Q: How does the starting minibinder sit on its target, a peptidase inhibitor family I36 protein from Nonomuraea?

Target: MSVGTATLMAAFFLTGNAGVASAQDWLGDCPKGSICAYSGVSGSGKRCNWAGNDANWAGGARPCSFSGKVKSLWNNGNAGNLDDVHLVTCGGAHWALLNGQQEAWTNPTEDPGRGHICIKSHKWFNR

Starting binder: MKLLLLIGVEPENEEGRKIRDEIFEKAFEKVKGKSVKELYEILLEAAEEVVKILREKGFPIKEPFSFYVDENGKVHPVKIFR

A model of the two together, with the target as the first chain:
Amino acid sequence: MSVGTATLMAAFFLTGNAGVASAQDWLGDCPKGSICAYSGVSGSGKRCNWAGNDANWAGGARPCSFSGKVKSLWNNGNAGNLDDVHLVTCGGAHWALLNGQQEAWTNPTEDPGRGHICIKSHKWFNR
Amino acid sequence: MKLLLLIGVEPENEEGRKIRDEIFEKAFEKVKGKSVKELYEILLEAAEEVVKILREKGFPIKEPFSFYVDENGKVHPVKIFR
Repeated sequence: MSVGTATLMAAFFLTGNAGVASAQDWLGDCPKGSICAYSGVSGSGKRCNWAGNDANWAGGARPCSFSGKVKSLWNNGNAGNLDDVHLVTCGGAHWALLNGQQEAWTNPTEDPGRGHICIKSHKWFNR
Repeated sequence: MKLLLLIGVEPENEEGRKIRDEIFEKAFEKVKGKSVKELYEILLEAAEEVVKILREKGFPIKEPFSFYVDENGKVHPVKIFR
């Protein structure tokens, strides 16, 4: 009583460009020695950047106007001492953005919940 | 491969948030000289420790979570295991 129907599935196996490597060109600039945050994905939009630590991205002497909706980050710090970045979100999540990392929140399949992050603070640290 | 790991533990009271921050600050002291994999493991252990302590104290937390962002920018949720 088994029904076996061999349906030819058009195998849409992506034969080449799987997009595994970082396929997007980074669009913005980031001064060497800085961590940069962007209001758009892949370095697009407005930019804020820091050479030192900042305990409050939304405030202080140089507030970042989009710190509540960051969409990409670049740690363009000088390699060596204190070259990784410890980030803390507005909700208190902790993470590390390592030297040279460029991270984007791109989420086209979740447009109503479009990916972004509210960042409270950062400090440079050693791994 | 450039992966971003974001580890969230969201205590709902001030004392819980202080405990979270103290444990994560200590975790970032431990990562000196560690590989990226070891850094990931240390941060996950810190999140698990925070959840354990807050539950033992009866402090309210939103469900703990983590996620990573792959090379294409897609977000993948990772539930923190106990």

A: All structures and effects on binding here are computed, not measured. The binder's first strand lies along target H94 and W95, with L4 and L6 against the tryptophan and I7 pairing backbones with the histidine. On its first helix, D21 hydrogen-bonds to target H94, E25 forms a salt bridge with target K123, and F28 nestles among target H86, W95, A96 and F125. The following loop and second helix reach target R127 and L98.

Q: With that binder as the parent sequence, what does K32→T + V75→M do?

A: It ranks far worse, and the binder cannot be placed reliably. Binder K32 rests against target R127 in the parent sequence, while V75, on the third strand, has no steady partner. Either replacement could be responsible.

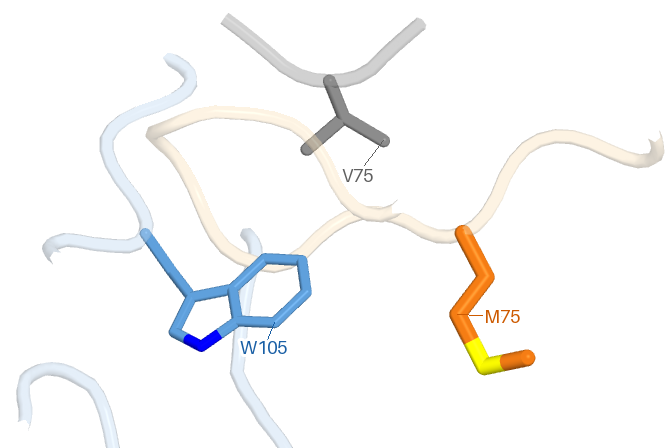
V75→M is overlaid on the earlier pose near target W105, with the old side chain gray, the new one orange and target residues blue. Only one of the repeated predictions is pictured each time, with dashes for its possible hydrogen bonds; a bond that most other predictions lack is treated as absent in the text.

Q: What about K2→R + L3→F + V36→D?

A: This ranks better and becomes the parent sequence. On the binder's second helix, D36 keeps valine's contact with target L98 and adds a salt bridge to target R127. Binder R2 replaces lysine's glancing contacts with packing against target L98 and Q101 and a hydrogen bond to the target N99 backbone, while F3 loses a backbone bond to target Q101. The binder also resettles, bringing L39 against target F125. The charge pair plausibly helps, but its effect is not isolated.

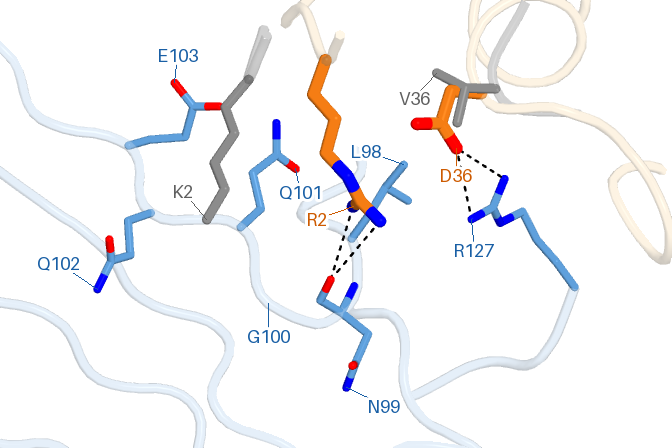
K2→R and V36→D are shown with target L98, N99, Q101 and R127.

Q: How does L6→E + D36→E fare?

A: It ranks worse. Binder position 6 gives up target W95 and I117, and the longer E36 trades the salt bridge with target R127 for a hydrogen bond to target Q101. Keeping a charge does not guarantee keeping its partner.

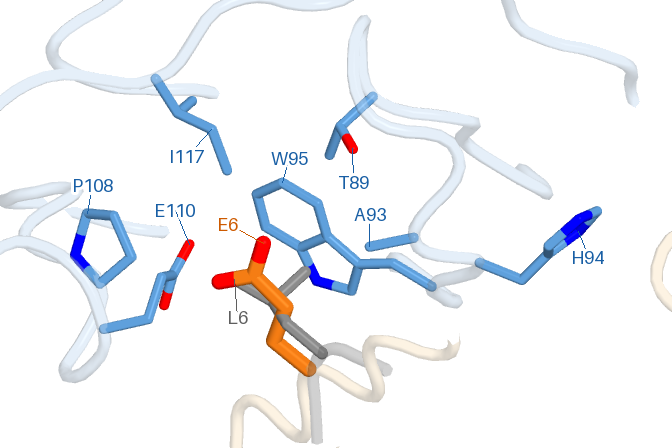
L6→E appears with target A93, H94, W95 and I117.

Q: And F3→S + K32→E + L43→E?

A: That combination ranks far worse, with no dependable arrangement. Binder F3 and L43 only graze the target beforehand, while K32 lies against target R127. Charging a hydrophobic helix position such as 43 might disturb the binder's own fold.

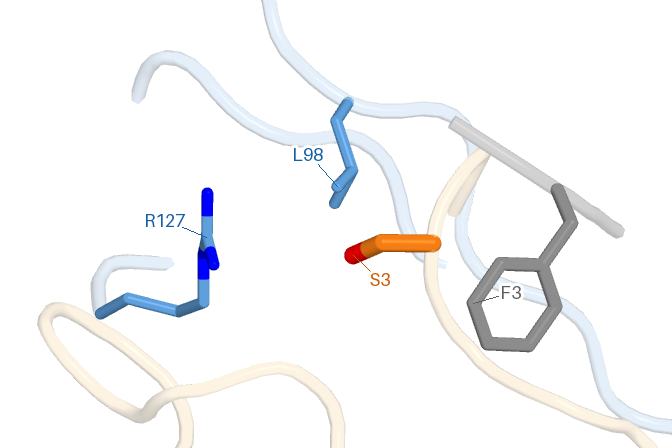
F3→S is overlaid on the earlier pose with target L98 and R127.

Q: What comes of K34→R + L43→F?

A: The pair ranks far worse, leaving the binder's placement uncertain. Binder K34 bonds to target R127 through its backbone, which arginine could also do, and L43 just brushes target A96. These contacts do not explain the drop.

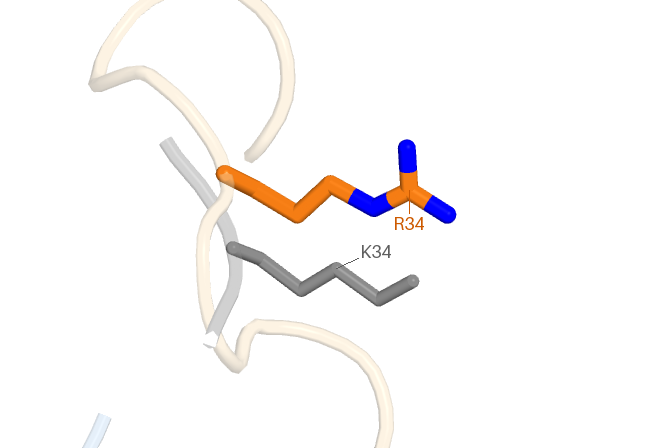
K34→R is shown with no target residue close enough to draw.

Q: Where does L6→A + I7→L + K32→S land?

A: It ranks worse than the parent sequence. On the binder's first strand, the short A6 loses target W95 and I117, and L7 loses the backbone pairing with target H94. In the loop, S32 only skims target R127, and K34 no longer bonds to it. Both regions appear to loosen.

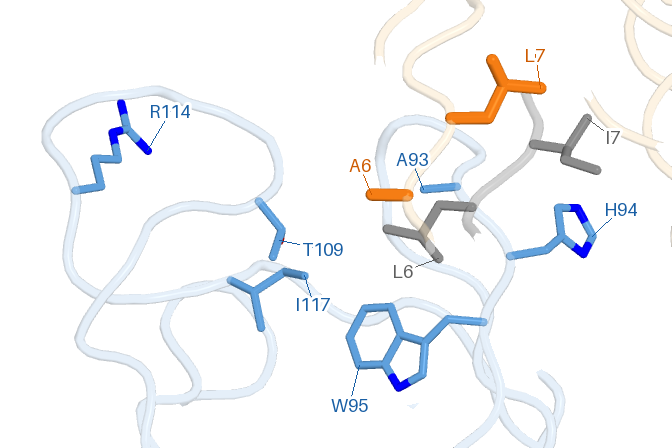
L6→A and I7→L appear with target A93, H94, W95 and I117.

Q: What happens with E10→L + L43→F?

A: It ranks far worse, and no credible complex emerges. Binder E10 and L43 are only marginally in touch with target G91 and A96, respectively. Both rounds containing L43→F end this way, suggesting that the ring fits poorly, though it is never tried alone.

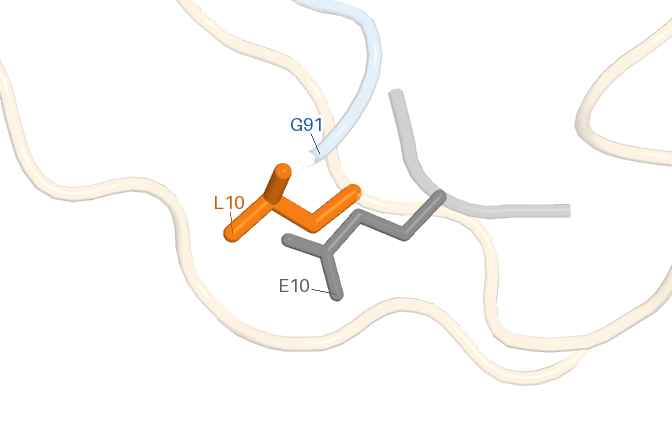
E10→L is shown beside target G91.

Q: How about L4→Q + F28→W?

A: This variant ranks far worse. Binder Q4 leaves target W95 for E103. Binder W28 gains hydrogen bonds to target H86 and H94 but also loses W95, and the links from binder D21 and E25 to target H94 and K123 disappear. The larger ring may displace the helix, costing more than its new bonds return.

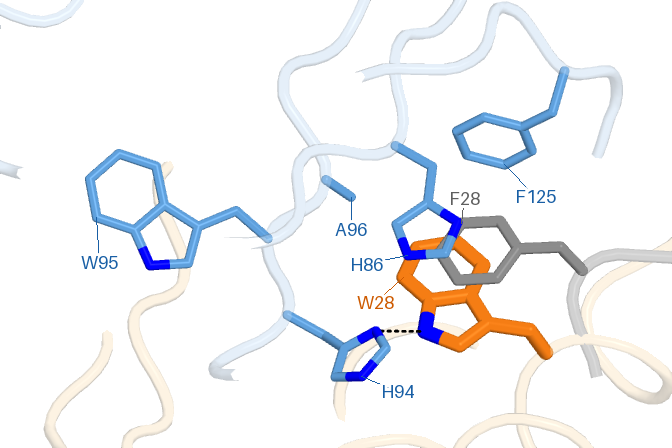
F28→W appears among target H86, H94, W95, A96 and F125.

Q: What does L4→T + D36→L + G73→D give?

A: A design that ranks far worse. Binder T4 retains target W95 and adds a hydrogen bond to target E103, while D73 has no steady partner. Binder L36 still meets target L98 but cannot form the salt bridge, and V31 and L39 slip off target R127 and F125, respectively. Losses there may outweigh gains elsewhere.

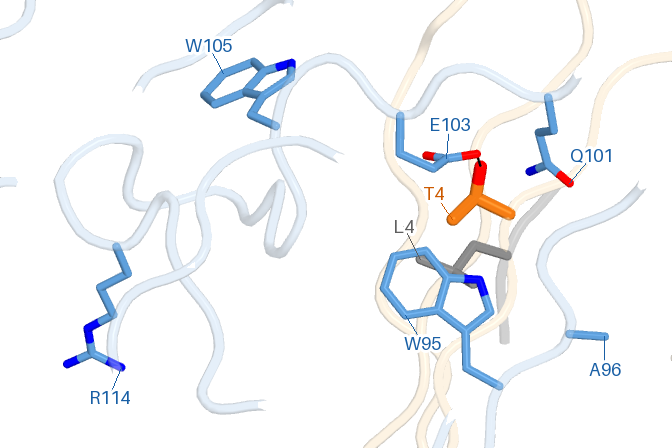
L4→T is shown with target W95, Q101 and E103.

Q: And F28→I + D36→Y?

A: It ranks far worse, without a trustworthy placement. The binder loses both the ring lodged among target H86, W95, A96 and F125 and the charge paired with target R127. Either loss could matter.

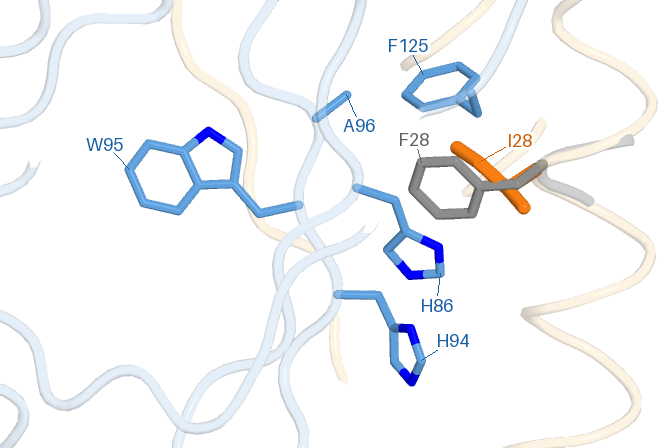
F28→I is overlaid on the earlier pose among target H86, W95, A96 and F125.

Q: How does I7→S + K34→Q compare?

A: This too ranks far worse, and its position on the target is unresolved. Binder I7 and K34 bond to target H94 and R127 through backbone atoms, so any side-chain effect is probably indirect. Serine may support the strand less well than isoleucine.

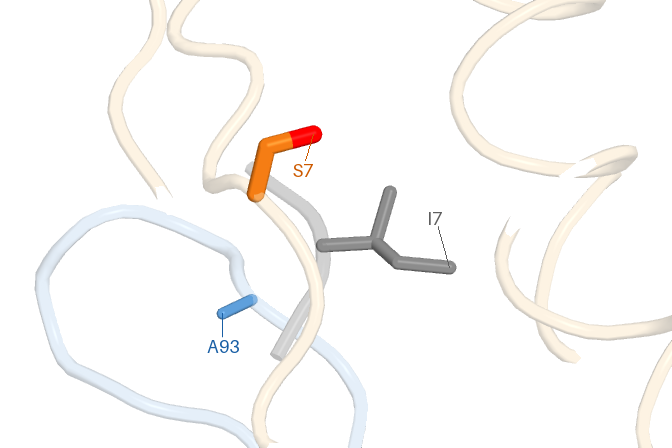
I7→S appears beside target A93.

Q: What about L6→F + R20→N?

A: The pair ranks better and is carried forward. Binder F6 keeps target W95 while releasing I117, and N20, on the first helix, turns simple contact with target G92 into a hydrogen bond to its backbone. As the binder moves, F65 gains target W95, L4 leaves it, and E10 meets target G91. Asparagine's short amide seems suited to this glycine-rich stretch, though the credit cannot be divided.

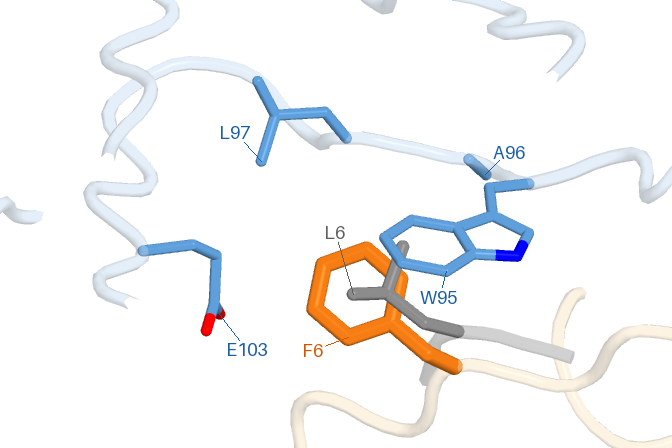
L6→F is shown near target W95 and E103, with the old binder overlaid on the new pose.

Q: What follows from F6→N + F65→Y?

A: It ranks better, making it the new parent sequence. Binder N6 stays against target W95 and adds a hydrogen bond to target E103, which a phenylalanine side chain cannot offer. On the binder's second strand, Y65 gives up close packing with target W95, R114 and I117. The new bond may explain the gain, but the replacements come together.

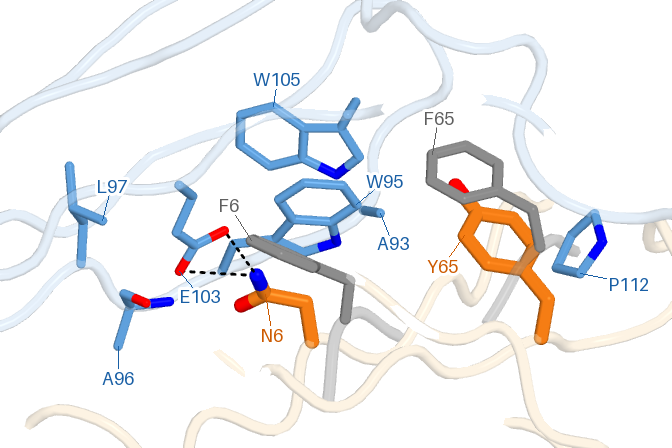
F6→N and F65→Y appear with target A93, W95, E103 and P112.

Q: How does E10→Q + N72→V do?

A: It ranks worse. Binder Q10 still meets target G91, and V72 loses only a faint contact with target A21. Farther away, binder L39 and Y40 lose their packing with target F125 and L98, so the cost may lie in the altered seating.

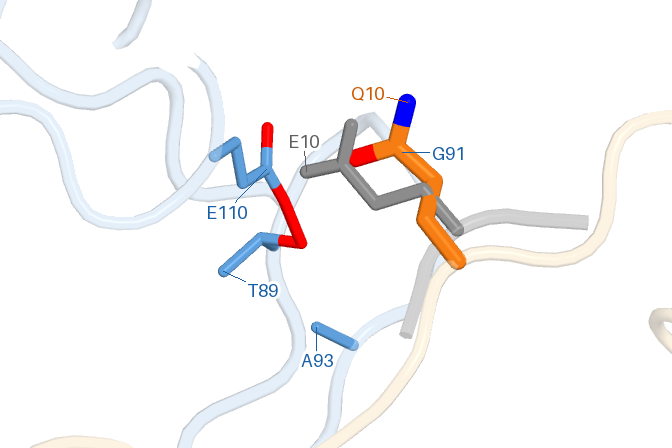
E10→Q is shown with target T89, G91, A93 and E110.

Q: And D21→L + F24→I + S66→P?

A: Together they rank far worse. Binder L21 cannot make aspartate's hydrogen bond to target H94, although I24 maintains contact with that histidine. Binder position 66 has no steady partner before or after, but proline could disrupt its strand. Both explanations are plausible.

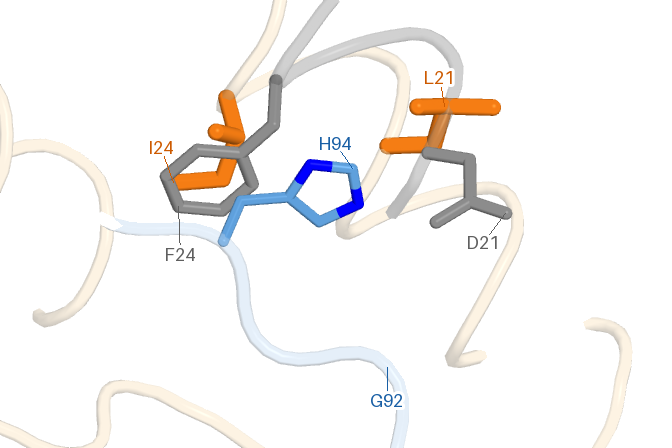
D21→L and F24→I appear beside target G92 and H94.

Q: What does R2→K + N6→K change?

A: The ranking is about level, so the parent sequence stays. Binder R2 by now only grazes target Q101 and Q102, leaving little for lysine to lose. Binder K6 drops the hydrogen bond but lies against target W95 and E103, where opposite charge may compensate.

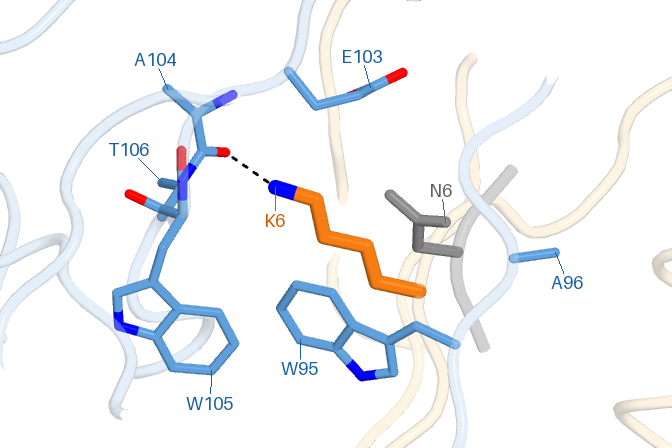
N6→K is shown with target W95, E103 and W105.

Q: Where does M1→Y + F24→S fall?

A: It ranks about the same and is not kept. Binder position 1 has no steady contact either way, and S24 still touches target H94, suggesting that a ring is not essential there.

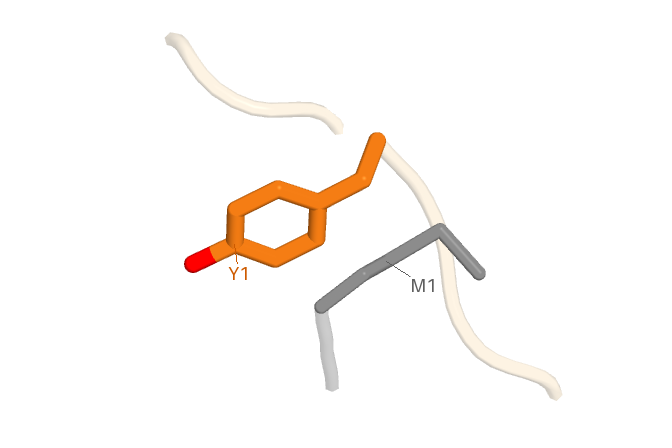
M1→Y is shown with the old binder overlaid on the new pose and no target residue close enough to draw.

Q: What about M1→H + F24→Y?

A: The ranking hardly moves, and the parent sequence stands. Binder H1 finds no stable partner, while Y24 leans on target H94 as phenylalanine does. Its added hydroxyl seems to bring little.

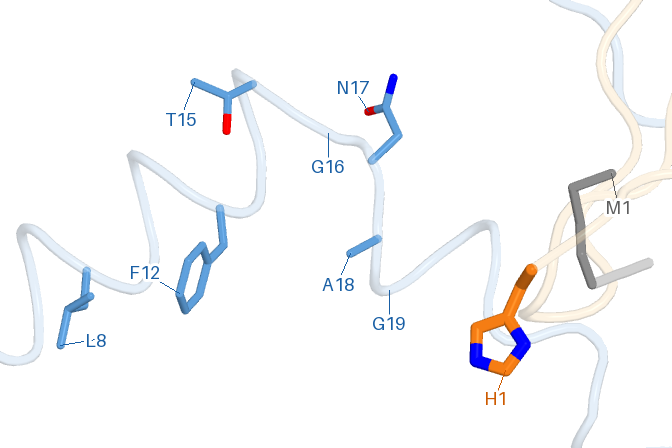
M1→H appears with target L8, F12 and T15.

Q: How does P11→Y + F67→V turn out?

A: It ranks worse. Binder position 11 skims target G91 before and after, and position 67 has no steady partner in either design, so the contacts offer no explanation. Losing a rigid loop proline or a bulky strand residue might affect the binder's own shape.

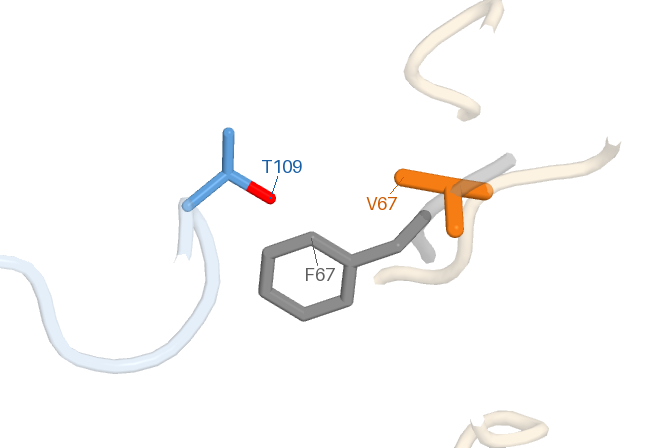
F67→V is shown near target T109, with the old binder overlaid on the new pose.

Q: Which design is best overall?

A: The one from the F6→N + F65→Y round. Relative to the start it carries K2→R + L3→F + L6→N + R20→N + V36→D + F65→Y, and it ranks far better, with a confidently predicted interface.

Final binder: MRFLLNIGVEPENEEGRKINDEIFEKAFEKVKGKSDKELYEILLEAAEEVVKILREKGFPIKEPYSFYVDENGKVHPVKIFR

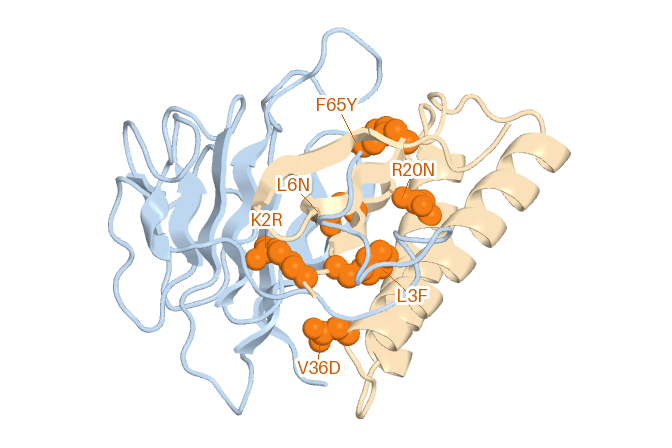
The final complex shows the target in pale blue and the binder in pale orange, with side chains that differ from the start as orange spheres.

Q: What does this target want from a binder?

A: The predictions favor packing around target W95, A96, L98 and F125, bordered by short polar side chains. Since every round combines replacements, individual preferences remain inferences.

On the binder's first strand, they favor keeping I7 and giving position 6 a side chain that stays against target W95 and reaches E103, as asparagine and lysine do. On its first helix, they favor N20 for the target G92 backbone, acidic D21 and E25 for target H94 and K123, and phenylalanine at 28 against target H86, A96 and F125. On its second helix, aspartate at 36 pairs with target R127, while L39 and Y40 cover target F125 and L98. Binder positions 1 and 24 look tolerant.

Designs rank worse when they resize binder F28, replace D36 even with glutamate, or put alanine or glutamate at 6. The predictions also counsel against replacing binder K32, K34 or L43, or putting proline in a strand, since even residues with little target contact may hold the binding surface in shape.